The target is CutA, a divalent cation tolerance protein from Nocardia.

Target sequence: MSTEVWSITTTTPTEEAAVAIADAAVAGRLAGAAWVSGPLQSSWWHLGESGHGSEWKVELRTTTALRDQLAACIKDLHPWDNPELTGTRIEWCLDEYRQWIEKSTGAPE

The starting design is a 71-residue helical minibinder: SKEEHERIVDEYIARIEALIEAGELEAAMELMVEGILWLAVNVGDIDLMMRLGRKSKERKREYEERKAAEQ

The site on the target comprises a helical stretch from Glu16 to Gly28, a second from Ala72 to Leu77, and adjoining loops, notably His78 to Asp81. Small nonpolar side chains lie among acidic ones, facing the binder's second and third helices. All structures and binding changes here are computed predictions, not observations. Each mutant is compared with the baseline, the best design so far.

The binder bearing Leu37→Gln is predicted to far outperform the starting design and becomes the baseline. On the second helix, leucine lay against the target's Glu16, Val19 and Ala20. Glutamine keeps Ala20 and reaches Asp23, whose carboxylate accepts a hydrogen bond from its amide. The binder's Ala40 and Ile46 also gain contacts, so the benefit may include a closer fit overall.

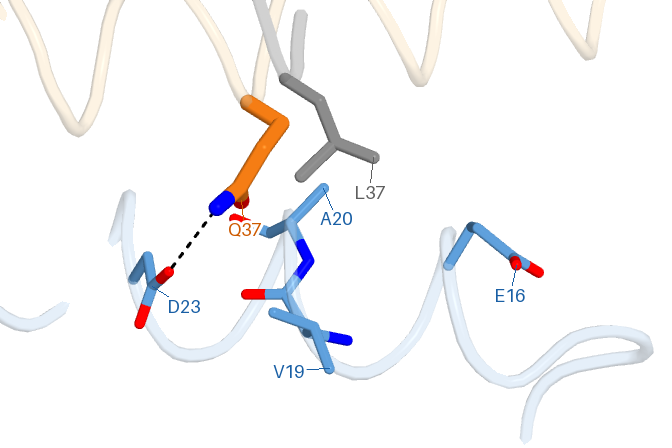
Leu37→Gln beside Glu16, Val19, Ala20 and Asp23, with the old side chain gray, the new one orange and target residues blue. Each close-up shows one of several predicted models, with close polar atoms joined by dashes; the text counts only contacts that most of the models share.

With Glu30→Asn, Ala40→Val and Ile46→Leu installed, the model expects a superior binder, and all three are carried forward. Asn30 only grazes the target's Thr14. Val40 offers more nonpolar surface to the Asp23 and Ala24 that alanine already touched. Leu46, on the third helix, keeps the target's Ala24, Gly28 and Leu30 but leaves Cys73. Their separate contributions are unknown.

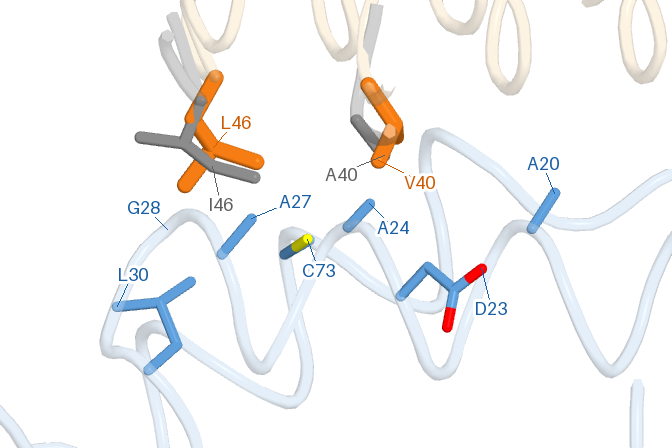
Ile46→Leu and Ala40→Val near the target's Asp23, Ala24, Gly28, Leu30 and Cys73.

For Lys2→Arg, Glu17→Ser and Val43→Gly, predicted binding is higher, making this mutant the baseline. None of these first-helix and loop positions contacts the target consistently, before or after. The binder's Leu46 now reaches Cys73, while its Lys57 shifts toward Asp76 and loses a hydrogen bond to Trp80. The contacts do not clearly explain the gain.

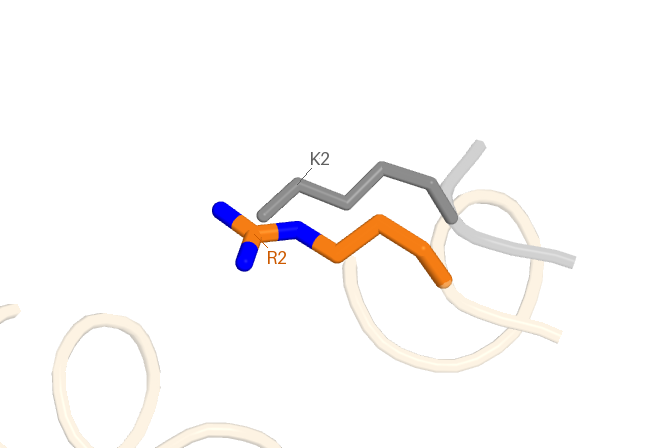
Lys2→Arg, with no target residue close enough to draw.

Met32→Glu, Arg54→Tyr and Lys60→Ala together bring a large predicted loss of affinity, and the baseline stands. Met32 rested on the target's Pro79, while Arg54 and Lys60 formed salt bridges with Asp76 and Asp81. Their replacements make little or no contact. Removing positive charges and adding a negative one probably suits this acidic surface poorly.

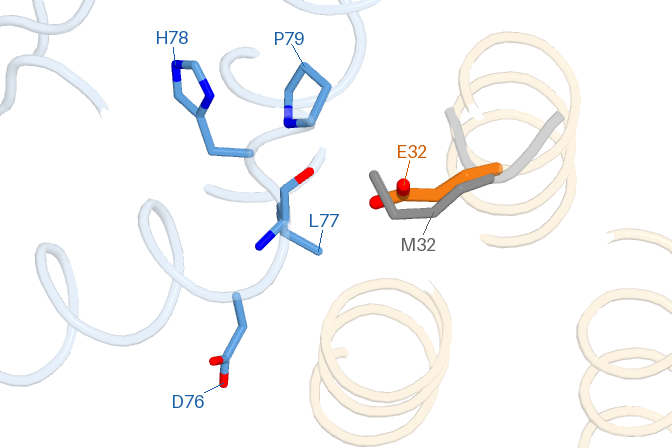
Met32→Glu near the target's Asp76, Leu77, His78 and Pro79.

With Glu64→Tyr, the binder likely ranks alongside the baseline, which is retained. Glu64, on the third helix, sat near the like-charged Asp81 of the target, and tyrosine finds no lasting partner. Any relief of repulsion may be small or offset, since the binder's Lys60 trades its salt bridge for a hydrogen bond to the Pro79 backbone.

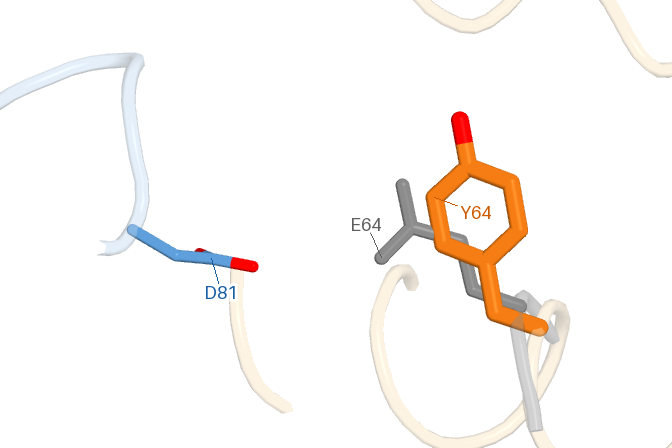
Glu64→Tyr near the target's Asp81.

Modelled binding after Ile13→Leu, Val40→Thr and Met50→Gln moves neither up nor down appreciably, so none is kept. Position 13 lies outside the interface. The more polar Thr40 holds the target's Asp23 but loses Ala24. Gln50, on the third helix, preserves methionine's contacts with Cys73 and Asp76 and adds a hydrogen bond to Asp76, without evident net benefit.

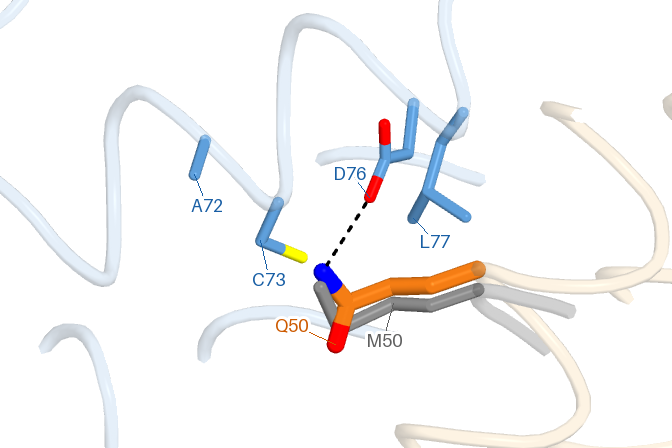
Met50→Gln beside the target's Ala72, Cys73, Asp76 and Leu77.

The mutant bearing Ile36→Val, Gln37→Met and Arg61→His is predicted to perform much like the baseline and is set aside. Val36 still meets the target's Leu77, and position 61 remains unengaged. Met37 lies against Val19 and Ala20, giving up the hydrogen bond to Asp23. That bond therefore seems dispensable here, and the flexible, unbranched stem shared by glutamine and methionine may matter more.

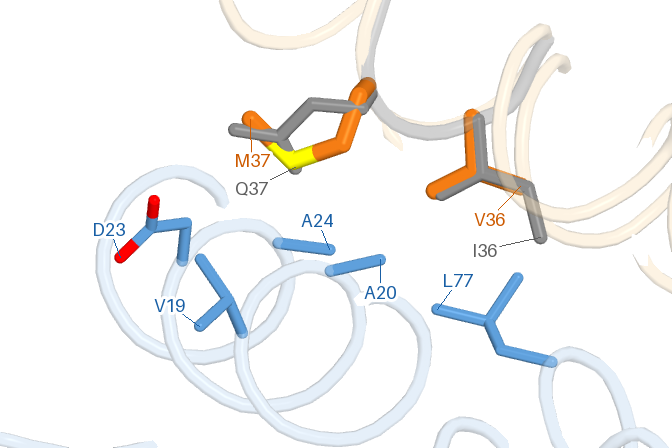
Gln37→Met and Ile36→Val near the target's Val19, Ala20, Asp23 and Leu77.

With Met50→Gly installed, the model expects a roughly equivalent binder, leaving the baseline unchanged. Methionine covered the target's Cys73 and Asp76, whereas glycine merely brushes Asp76 and Leu77. The binder's Arg61 meanwhile takes over the Asp81 salt bridge from Lys60. Position 50 apparently contributes little, despite its place in the interface.

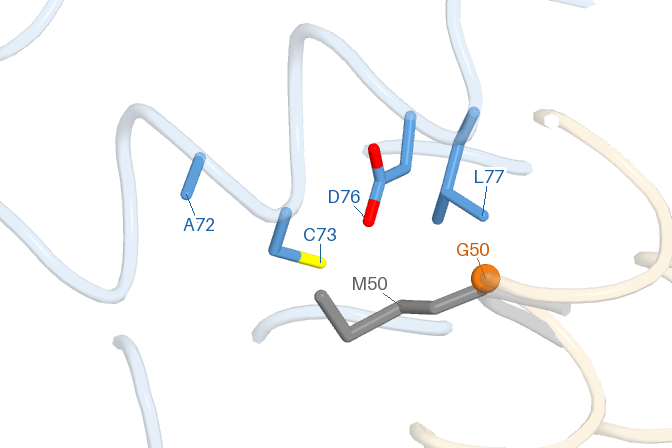
Met50→Gly beside the target's Ala72, Cys73, Asp76 and Leu77.

For Ile36→Ala, Leu46→Met and Met49→Phe, predicted binding is much lower, and the mutant is discarded. Ala36 scarcely reaches the target's Leu77, Met46 loses Ala24, and the bulkier Phe49 touches Ala24 as methionine did. The binder's Val40 also leaves Ala24, and its Gln37 no longer bonds to Asp23. A cavity at 36 or crowding at 49 could be responsible.

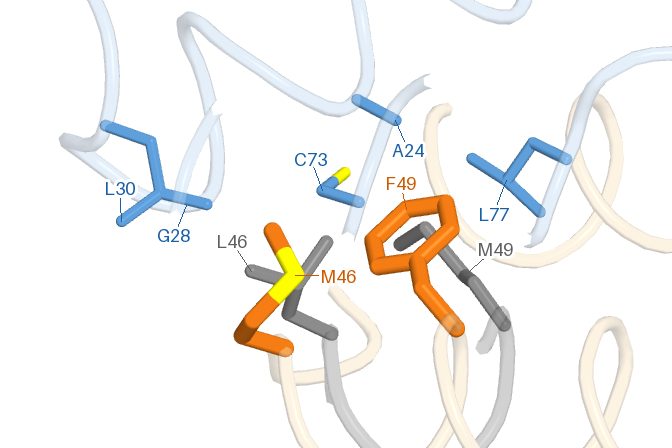
Leu46→Met and Met49→Phe near the target's Ala24, Gly28, Leu30, Cys73 and Leu77.

Glu64→Lys gives essentially no change in predicted affinity and is not adopted. Reversing the charge could turn repulsion from the target's Asp81 into attraction, but lysine makes only glancing contact. As with tyrosine, the result suggests that this position is too peripheral to matter much.

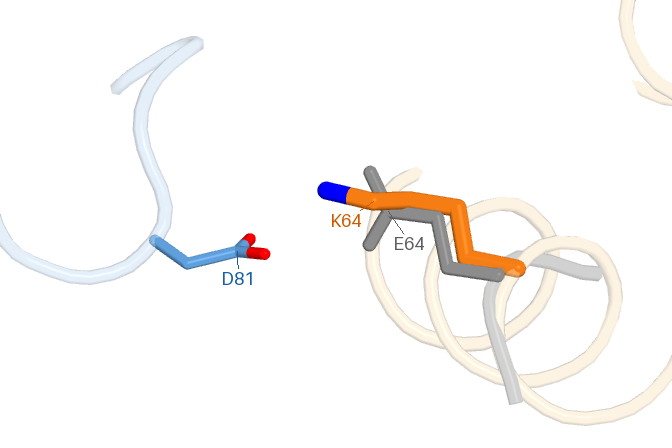
Glu64→Lys near the target's Asp81.

With Lys57→Ser, the binder likely ranks far below the baseline, which stays in place. From the third helix, lysine lay against the target's Asp76 and donated hydrogen bonds to the backbone of Lys75 and His78, where a helix ends. Serine is too short to do the same. It bonds to the Asp76 backbone and touches Leu77, with the binder in a different orientation.

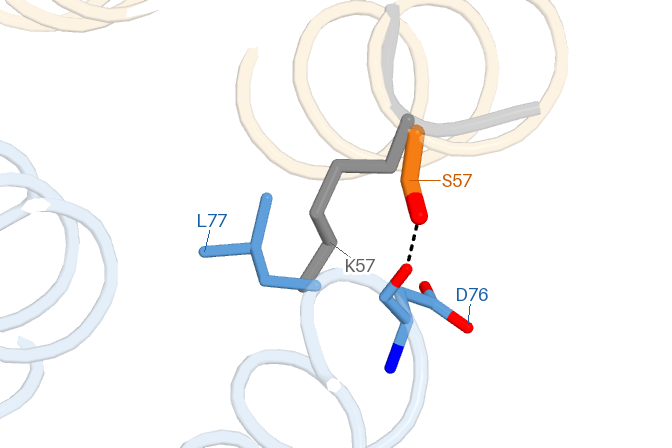
Lys57→Ser near the target's Asp76 and Leu77, with the two binders superimposed.

Modelled binding after Gln37→Glu, Leu46→Lys and Gly53→Asp moves sharply downward, and all three are dropped. No reliable arrangement of the complex emerges, so any explanation rests on the baseline structure. There, Glu37 would face the target's Asp23, Asp53 would approach Asp76, and Lys46 would put a charge in a nonpolar patch. Each is plausibly unfavorable.

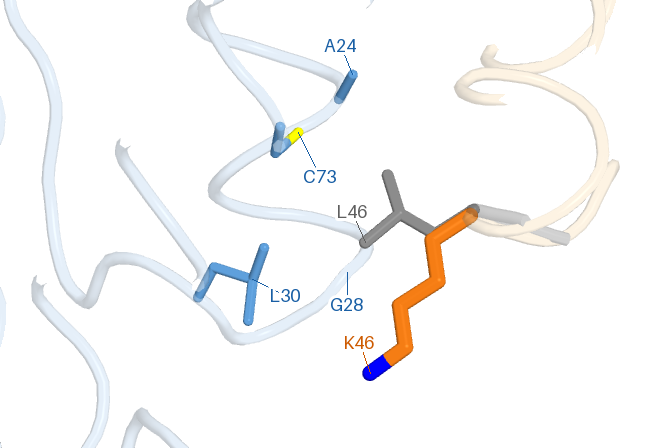
Leu46→Lys laid onto the baseline pose, near the target's Ala24, Gly28, Leu30 and Cys73.

The binder bearing Lys57→Leu is predicted to fall far short of the baseline and is rejected. The model cannot place it on the target with confidence. Leucine's side chain cannot donate the hydrogen bonds that lysine made to the Lys75 and His78 backbone. Taken with serine, this suggests that the position needs both reach and a charged, hydrogen-bonding tip.

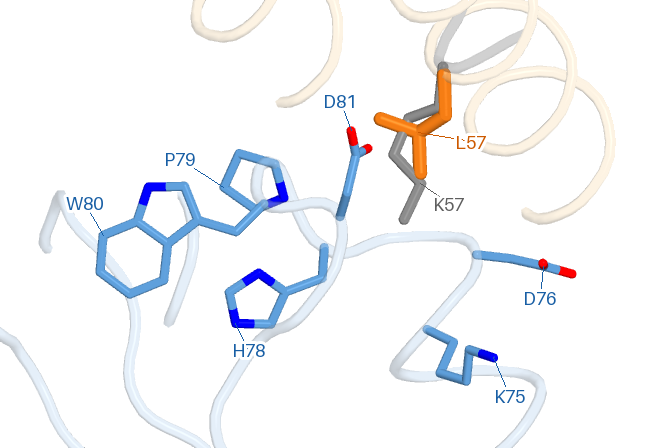
Lys57→Leu laid onto the baseline pose, near the target's Lys75, Asp76 and His78 to Asp81.

With Leu46→Ile, Arg54→Val and Lys60→Gln installed, the model expects an inferior binder, so the baseline holds. Ile46 retains the target's Ala24 and Cys73 but loses Gly28 and Leu30. Val54 touches Asp76 without pairing with its charge, and Gln60 leaves Asp81. The lost salt bridges are a plausible cause, although neither substitution is tested alone.

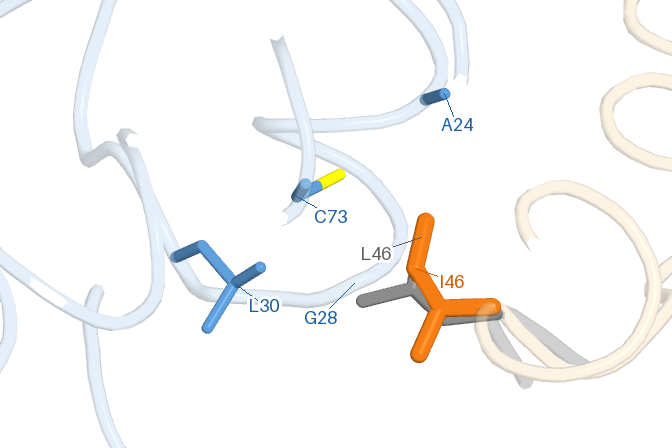
Leu46→Ile near the target's Ala24, Gly28, Leu30 and Cys73.

For Ser17→Glu, Val33→Ile and Leu46→Ile, predicted binding is about steady, and none is carried forward. Position 17 stays clear of the target, and Ile33, on the second helix, keeps valine's contacts with Glu16 and Ala17. Ile46 again loses Gly28 and Leu30. Its tolerance here points toward positions 54 and 60 as the source of the preceding loss.

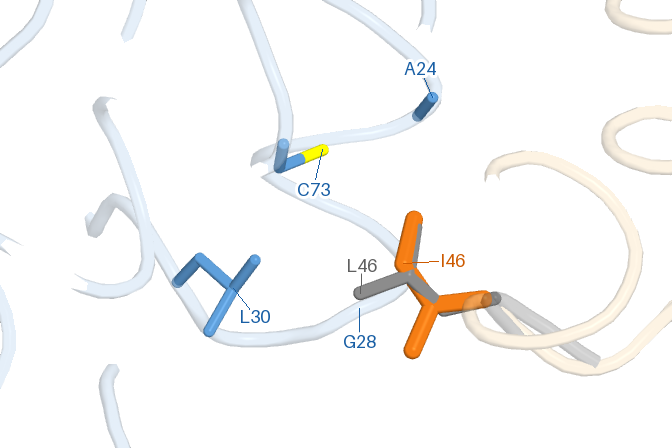
Leu46→Ile, in this combination, beside the target's Ala24, Gly28, Leu30 and Cys73.

Val33→Leu brings a predicted loss of affinity and is not kept. Leucine touches the target's Ala17 but loses Glu16, while the binder's Met32 leaves Pro79 and its Leu46 leaves Ala24 and Cys73. Valine and isoleucine both branch at the beta carbon. Leucine branches farther out, which may disturb how the helices sit.

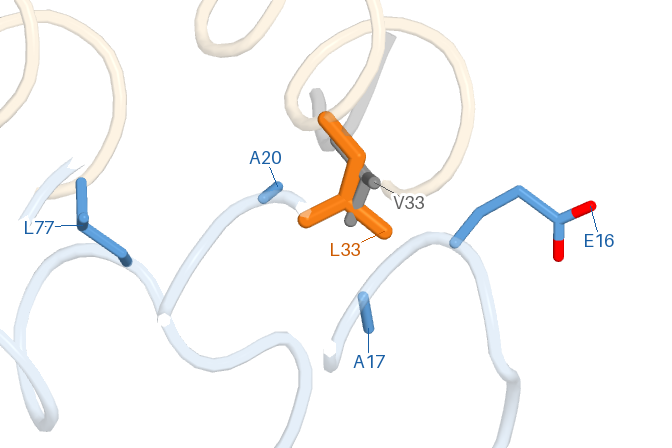
Val33→Leu near the target's Glu16, Ala17, Ala20 and Leu77.

The best design is thus the third mutant, combining Lys2→Arg, Glu17→Ser, Glu30→Asn, Leu37→Gln, Ala40→Val, Val43→Gly and Ile46→Leu. It has a confidently modelled interface and is predicted to bind far better than the starting design.

Final sequence: SREEHERIVDEYIARISALIEAGELEAAMNLMVEGIQWLVVNGGDLDLMMRLGRKSKERKREYEERKAAEQ

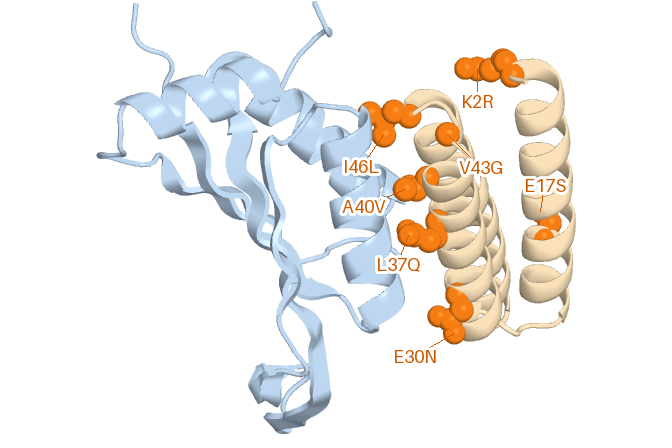
The whole final complex, with the target pale blue, the binder pale orange and side chains that differ from the start as orange spheres.

Against this target, the predictions favor a nonpolar center bordered by positive charge. The clearest requirement is binder Lys57, reaching the target backbone at Lys75 and His78. Position 37 favors glutamine over leucine beside Ala20 and Asp23, with methionine apparently tolerated. Position 33 suits valine or isoleucine against Glu16 and Ala17.

Combined substitutions suggest keeping Arg54 opposite the target's Asp76, Met32 on Pro79, and medium-sized nonpolar side chains at binder positions 36, 40, 46 and 49, over the target's Leu77 and Ala24. Lys60 may help, though its salt bridge can be lost without predicted cost, and positions 50 and 64 are permissive. The predictions disfavor serine or leucine at 57 and leucine at 33. Less certainly, they disfavor new acids facing the target's aspartates, a charge at 46, and alanine at 36 combined with extra bulk at 49.